# Changes to a nanobody designed against a PCRF domain-containing protein

The target was a PCRF domain-containing protein from Planctomycetota, possibly one domain of a longer chain.

Target sequence: MTATPVLDRQFLAMRAKLLELAADFDRLERSGELAAADPRLTQLEEAVATLRESGSQRAEKIQHVFSRDYDPQWRSQMNL

Starting nanobody (VHH), numbered sequentially rather than by an antibody scheme: QVQLVESGGGLVQAGGSLRLSCAASERTDSIYAMGWFRQAPGKEREFVAAILLILGATDYADSVKGRFTISRDNNKNTISLQMNSLKPEDTAVYYCAASEIARYSRRPEDYDHWGQGTQVTVSS

Nothing here was measured: every structure and every effect on binding is a prediction.

## Mutant 1: D29H

D29H, in the nanobody's CDR1, scored level with its parent, the best design so far and at this point the starting sequence. The change swapped a carboxylate for a mostly neutral imidazole. Neither sequence could be placed on the target with confidence, so there were no reliable contacts to compare, and D29 stayed.

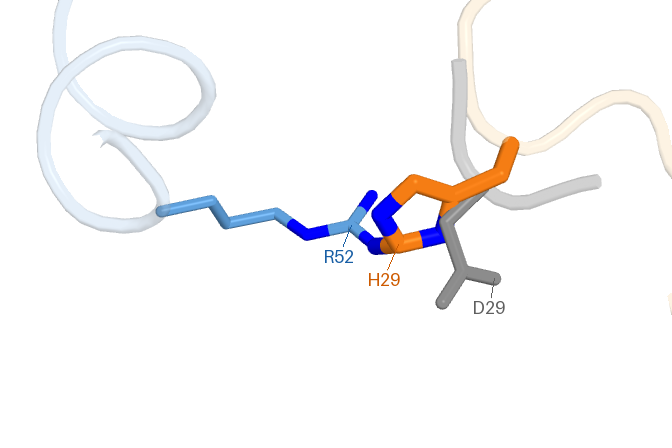
D29H near target R52, with the old side chain in gray, the new one in orange and target residues in blue. Here and below, any dashes link polar atoms that lie close in one sampled model; only those that persist from model to model count as bonds in the text.

## Mutant 2: Y32V/L55M/R103L

Y32V/L55M/R103L was inferior to the parent by the score. It removed an aromatic ring from CDR1, put a more flexible hydrophobic side chain in CDR2 and took a positive charge out of CDR3. The binding mode remained uncertain, so the loss could not be traced to any contact or any one change. The starting sequence remained the parent.

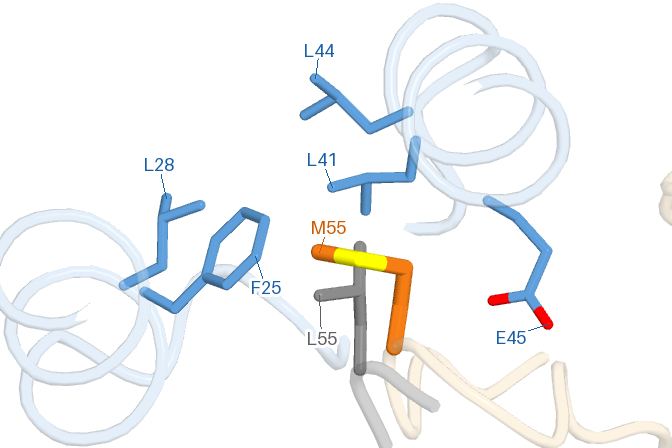
L55M with target F25, L28, L41, L44 and E45.

## Mutant 3: I54V/L55Y

With I54V/L55Y, computed binding went down. These neighboring CDR2 changes shortened one aliphatic side chain and replaced the next with a bulky phenol. Again the model settled on no convincing arrangement of the two proteins, leaving the drop without a structural explanation. Neither change was kept.

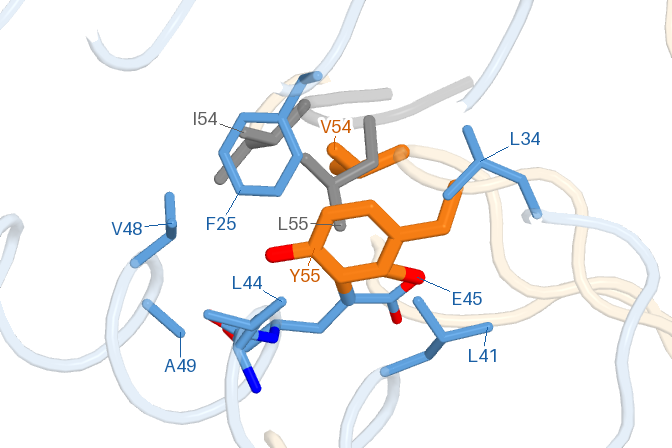
L55Y and I54V with target residues including F25, L34, L41, L44 and V48.

## Mutant 4: Y32V/L52R/I54L

Y32V/L52R/I54L scored far above the parent. Where there had been no dependable pose, a defined interface now appeared. The nanobody's new R52, in CDR2, formed a salt bridge with target E45 and hydrogen bonds to target T42 and the backbone of A36, while lying against target A36 and L41. Its neighbor L54 rested on target F25 and E45, and V32 in CDR1 just grazed E45.

Arginine suited this spot, where a target loop leads into a helix: its aliphatic stem can cover nonpolar groups while its guanidinium reaches several acceptors. That made it a plausible anchor, although the three changes came together and could not be credited separately. All three were carried forward in the new parent.

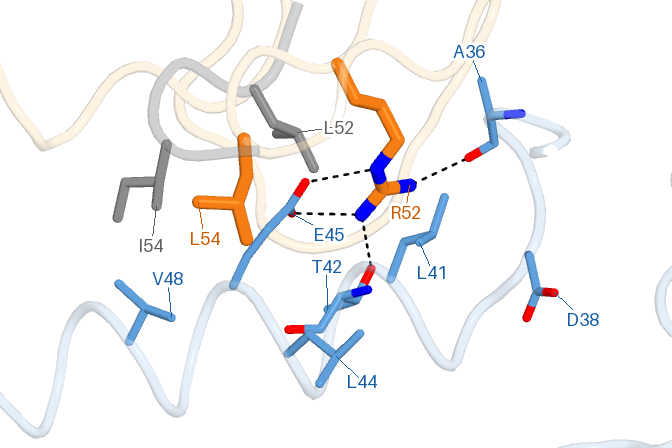
L52R and I54L with target residues including A36, L41, T42, L44, E45 and V48.

## Mutant 5: D29Q/R52M/T58E

For D29Q/R52M/T58E, computed binding fell steeply. In the parent, the nanobody's D29 made a salt bridge with the target's own R52, the nanobody's R52 held its network with target A36, T42 and E45, and T58 in CDR2 skimmed target L34, A35 and A36. The mutant had no trustworthy pose. Glutamine and methionine are uncharged, so two ion pairs became impossible at once. That was a likely cause, though the added acid at 58 may have contributed, and the parent stood.

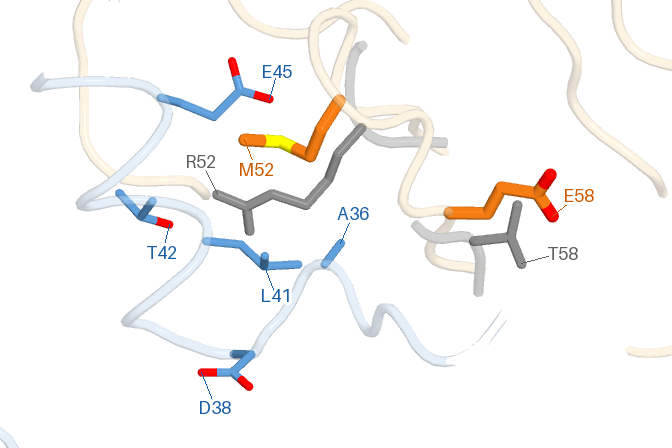
R52M and T58E with target A36, D38, L41, T42 and E45.

## Mutant 6: L54R/L55N/A57V

L54R/L55N/A57V scored far below the parent. These CDR2 positions had formed a nonpolar face, with L54 on target F25 and E45, L55 on F25, L28 and L34, and A57 on L34 and A36. After the changes, the nanobody could no longer be placed reliably. A charge and an amide would be costly to bury against such a greasy patch, and valine may have crowded the target loop. The mutant was dropped.

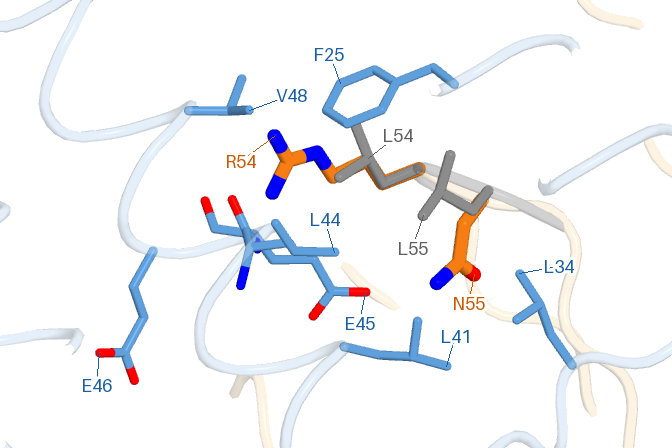
L54R and L55N, laid onto the parent's pose, with target residues including F25, L34, L41, L44 and E45.

## Mutant 7: D59G/Y104R

D59G/Y104R was markedly inferior by the score. The nanobody's D59, in CDR2, had only brushed target A36, whereas Y104 in CDR3 had lain against A36 and A37. The mutant lacked a well-defined binding mode. A flat ring can cover two alanines better than a mobile, charged arginine can, which pointed toward position 104, but glycine at 59 could also have loosened CDR2. Both parental residues stayed.

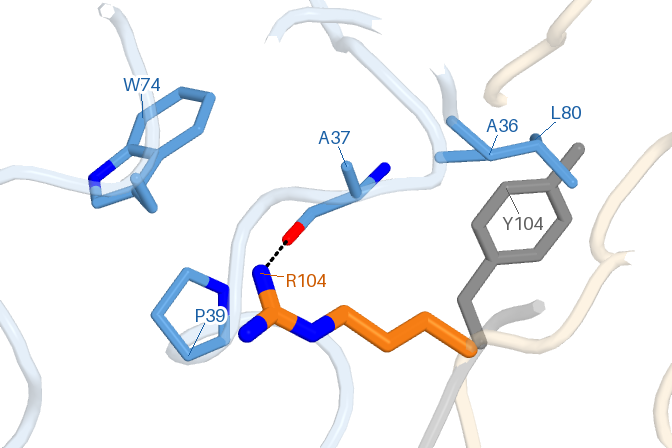
Y104R with target A36, A37, P39, W74 and L80.

## Mutant 8: R52L/Y104L

R52L/Y104L sent computed binding sharply down. The model lost confidence in the pose. Returning nanobody position 52 to its original leucine removed the group that had bonded to target A36, T42 and E45, and leucine at 104 took away the ring over A36 and A37. Hydrophobic side chains alone were apparently not enough at this pair of positions, and the parent was retained.

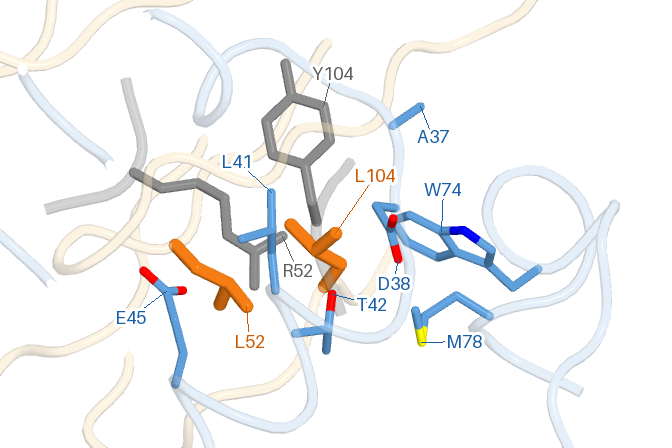
R52L and Y104L with target residues including A37, D38, L41, T42 and E45.

## Mutant 9: R52W

The single change R52W scored well below the parent, by a large margin. No reliable pose survived, which showed that the predicted complex depended on this nanobody position. Tryptophan offers ample surface and one hydrogen-bond donor, but it is rigid and cannot form a salt bridge with target E45 or easily reach both T42 and the A36 backbone. A need for arginine's charge and multiple donors would also fit the methionine and leucine mutants. R52 stayed.

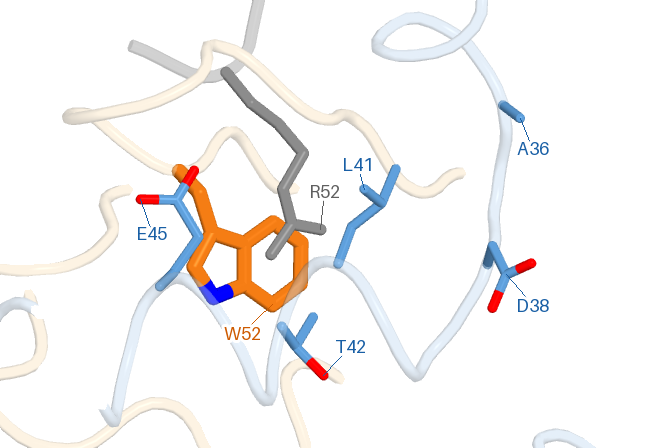
R52W with target A36, D38, L41, T42 and E45.

## Mutant 10: R27W

R27W left computed binding essentially unchanged. Neither arginine nor tryptophan at this CDR1 position kept up any consistent contact with the target. Even a drastic switch in chemistry seemed to matter little outside the interface, and the change was not adopted.

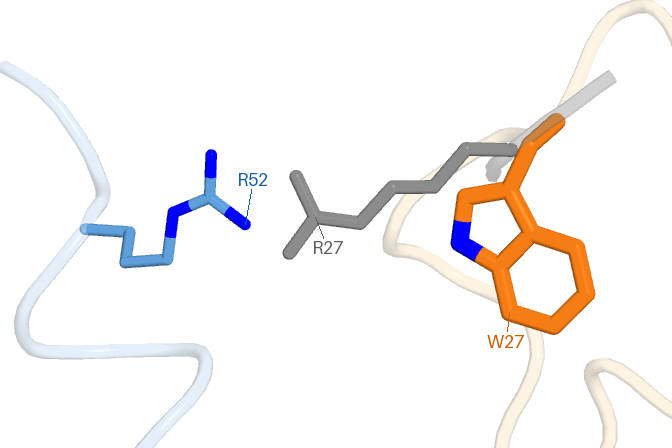
R27W with target R52.

## Mutant 11: R103E

By the score, R103E was about equal to the parent. This CDR3 residue made only glancing contact with target T42, as arginine and as glutamate alike. Tolerance of a full charge reversal suggested that the side chain took part in no important electrostatic interaction. The parent kept R103.

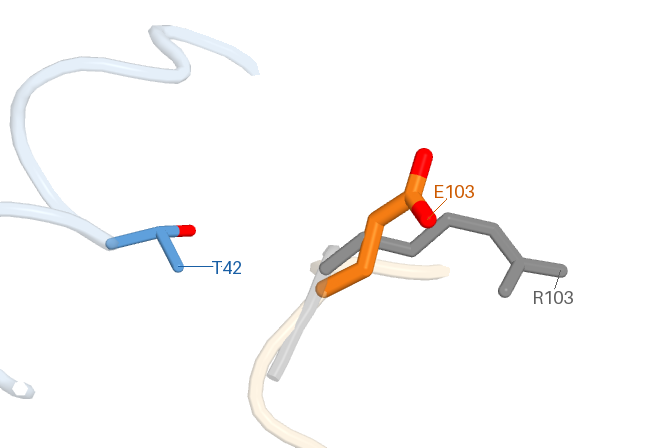
R103E beside target T42.

## Mutant 12: L55Q/A57S

Under L55Q/A57S, computed binding dropped a long way. The nanobody's L55 had nestled among target F25, L28 and L34, and A57 against L34 and A36, but the mutant's placement was uncertain. Both replacements roughly preserved size while adding polarity, so the likeliest reading was that this face of CDR2 needed to stay nonpolar. Their separate effects were unresolved, and neither was kept.

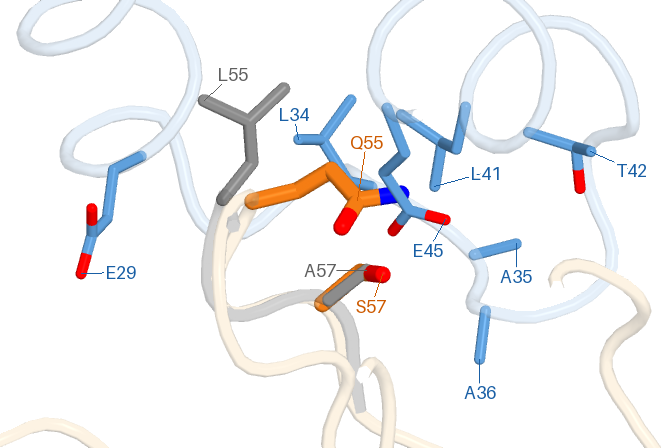
L55Q and A57S, laid onto the parent's pose, with target residues including E29, L34, A35, A36 and L41.

## Mutant 13: T58K

T58K was superior to the parent by the score. Threonine at this CDR2 position had lightly touched target L34, A35 and A36, and lysine lightly touched just L34 and A36. No salt bridge or hydrogen bond to the target appeared, so the contacts did not account for the gain. A longer-range attraction to the target's acidic residues was possible but unproven. This mutant became the parent.

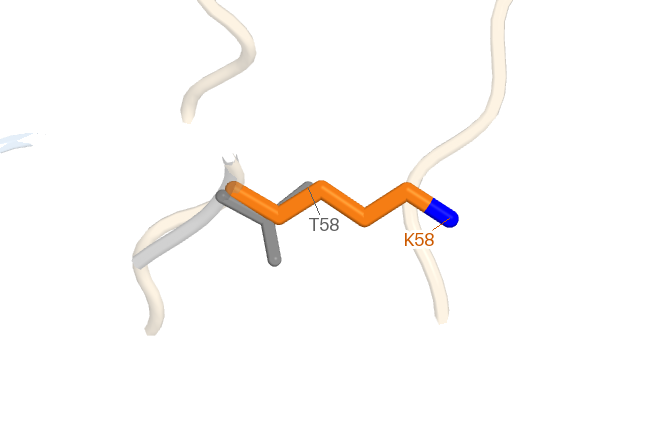
T58K, with no target residue close enough to be drawn.

## Mutant 14: V32A/R52K/R106T

V32A/R52K/R106T came in far below the new parent by the score. Lysine at nanobody position 52 preserved the salt bridge to target E45 and the contact with A36, but lost the packing on L41 and the hydrogen bonds to T42 and the A36 backbone. A32 grazed target E45 much as valine had, and position 106 in CDR3 had no lasting target contact in either form.

The visible losses thus centered on 52, suggesting that positive charge alone could not stand in for the broad guanidinium group. The other two changes could not be cleared, however, and all three were discarded.

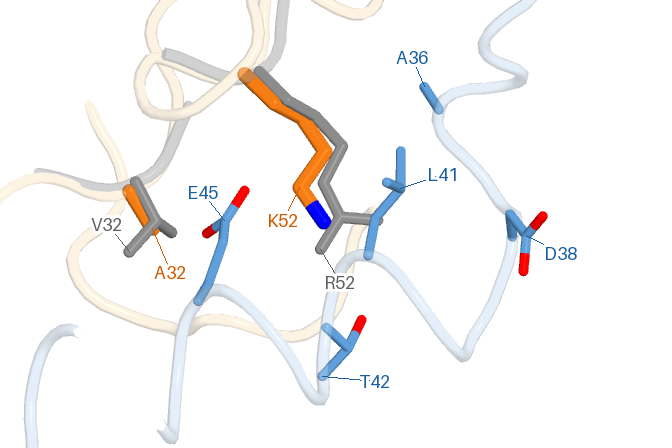
R52K and V32A with target A36, D38, L41, T42 and E45.

## Mutant 15: G56K/D59E/Y104W

G56K/D59E/Y104W lowered computed binding greatly. Locally, some contacts looked better. G56 in CDR2 had scarcely reached target E29, whereas K56 lay against it and formed a salt bridge, and W104 covered target A36 and A37 where this parent's tyrosine covered A36. E59, however, only brushed the two alanines, where D59 had by now been packed against A36.

Elsewhere, the nanobody's R52 lost its packing on target A36, and L54 came away from target L44 and V48. The larger side chains may have shifted the nanobody, buying peripheral contacts at the expense of central ones. The parent was unchanged.

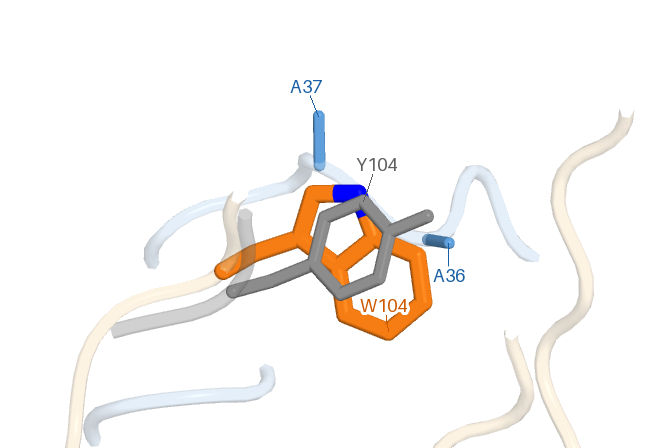
Y104W with target A36 and A37.

## Mutant 16: L55I

L55I was greatly inferior by the score. Leucine had contacted target F25, L28 and L34; isoleucine kept F25 but exchanged the other two for L41. The disturbance spread, as the nanobody's L54 lost target L44 and its R52 packed against target E45 instead of A36.

The two isomers are similarly hydrophobic, so shape was the probable issue: isoleucine branches next to the backbone, while leucine carries its fork farther out. None of the mutants bearing methionine, tyrosine, asparagine or glutamine here had improved on leucine either, although all carried other changes. L55 was retained.

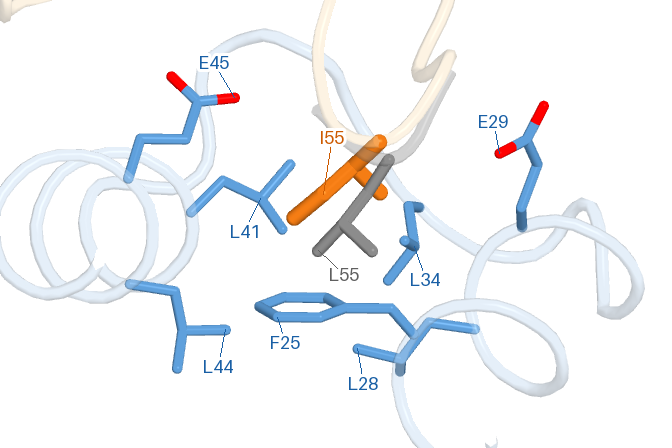
L55I with target residues including F25, L28, L34, L41 and L44.

## Mutant 17: S99G/A102G

With S99G/A102G, computed binding went up. Both positions lay in CDR3, and 99 had no persistent target contact before or after. A102 had made a backbone hydrogen bond to target T42 and packed against E46, whereas G102 merely skirted T42. Meanwhile the nanobody's V32 settled more fully onto target E45.

The contacts did not readily explain an improvement, since more was lost than gained. Perhaps the glycines let CDR3 relax and the rest of the nanobody seat better. Both changes passed into the new parent.

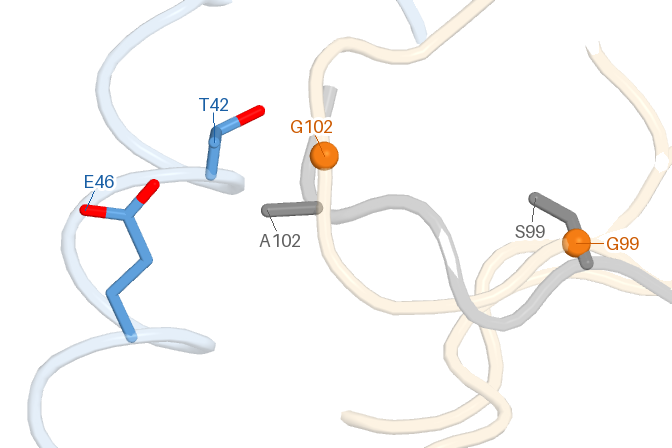
A102G and S99G with target T42 and E46.

## Mutant 18: L54V

L54V scored far below the parent. The nanobody's L54 had spanned target F25, L44, E45 and V48, bridging two helical stretches, but valine reached only E45. The nanobody's V32 also lost its packing on E45, while its R52 packed on E45 rather than A36. Valine was probably too short to fill the hydrophobic site, a reading compatible with the earlier valine and arginine mutants if both reach and nonpolar character were needed. The parent stood.

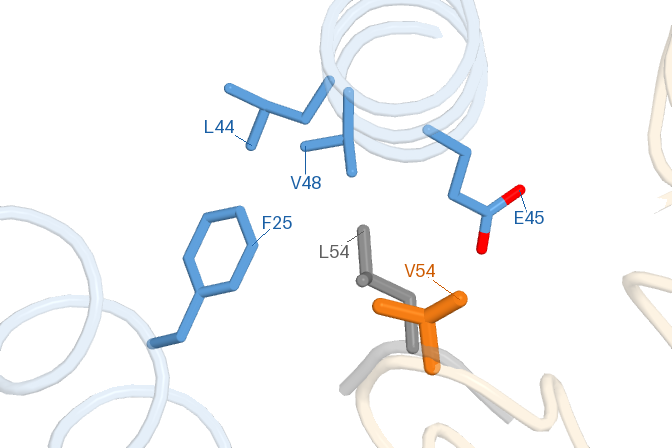
L54V with target F25, L44, E45 and V48.

## The resulting design

The best design overall was mutant 17, which carried Y32V/L52R/I54L/T58K/S99G/A102G relative to the start. It scored far above the starting nanobody, though its interface was predicted with only moderate confidence.

Final sequence: QVQLVESGGGLVQAGGSLRLSCAASERTDSIVAMGWFRQAPGKEREFVAAIRLLLGAKDYADSVKGRFTISRDNNKNTISLQMNSLKPEDTAVYYCAAGEIGRYSRRPEDYDHWGQGTQVTVSS

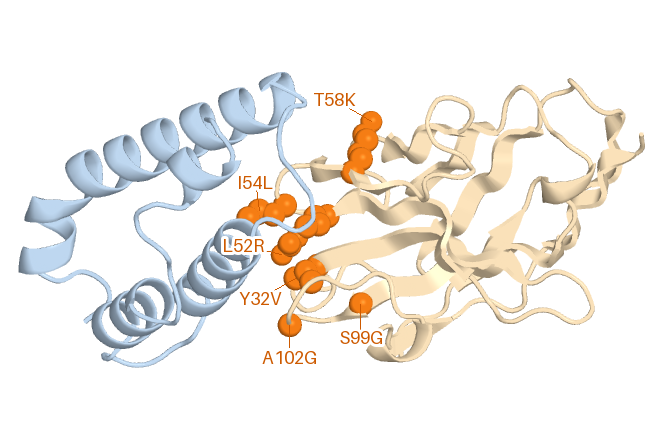
The whole final complex, with the target in pale blue, the nanobody in pale orange and the side chains that differ from the start as orange spheres.

## What this target wants from a binder

The predictions favored an interface carried by CDR2, with a polar anchor beside a hydrophobic patch. The anchor was arginine at nanobody position 52, pairing with target E45 and hydrogen bonding to T42 and the A36 backbone. The patch was best filled by two leucines, L54 against target F25, L44, E45 and V48, and L55 against F25, L28 and L34. Single changes supported all three positions. Less directly, the results favored a small nonpolar residue at 57 against target L34 and A36, and tyrosine at 104 over A36 and A37.

Around this core, the modelled nanobody made salt bridges from D29 to target R52 and from framework R72 to target E29, with V32 resting on target E45 and I101 on E46. None of these was tested alone in the docked complex. Lysine at 58 and the glycine pair at 99 and 102 were favored for reasons the contacts left unclear, while positions 27 and 103 tolerated the substitutions tried.

The predictions argued against replacing the nanobody's R52, putting polar groups on the hydrophobic face of CDR2, and using β-branched residues in place of its two leucines. They also disfavored adding bulk at the rim when the new contacts came at the cost of packing in the core.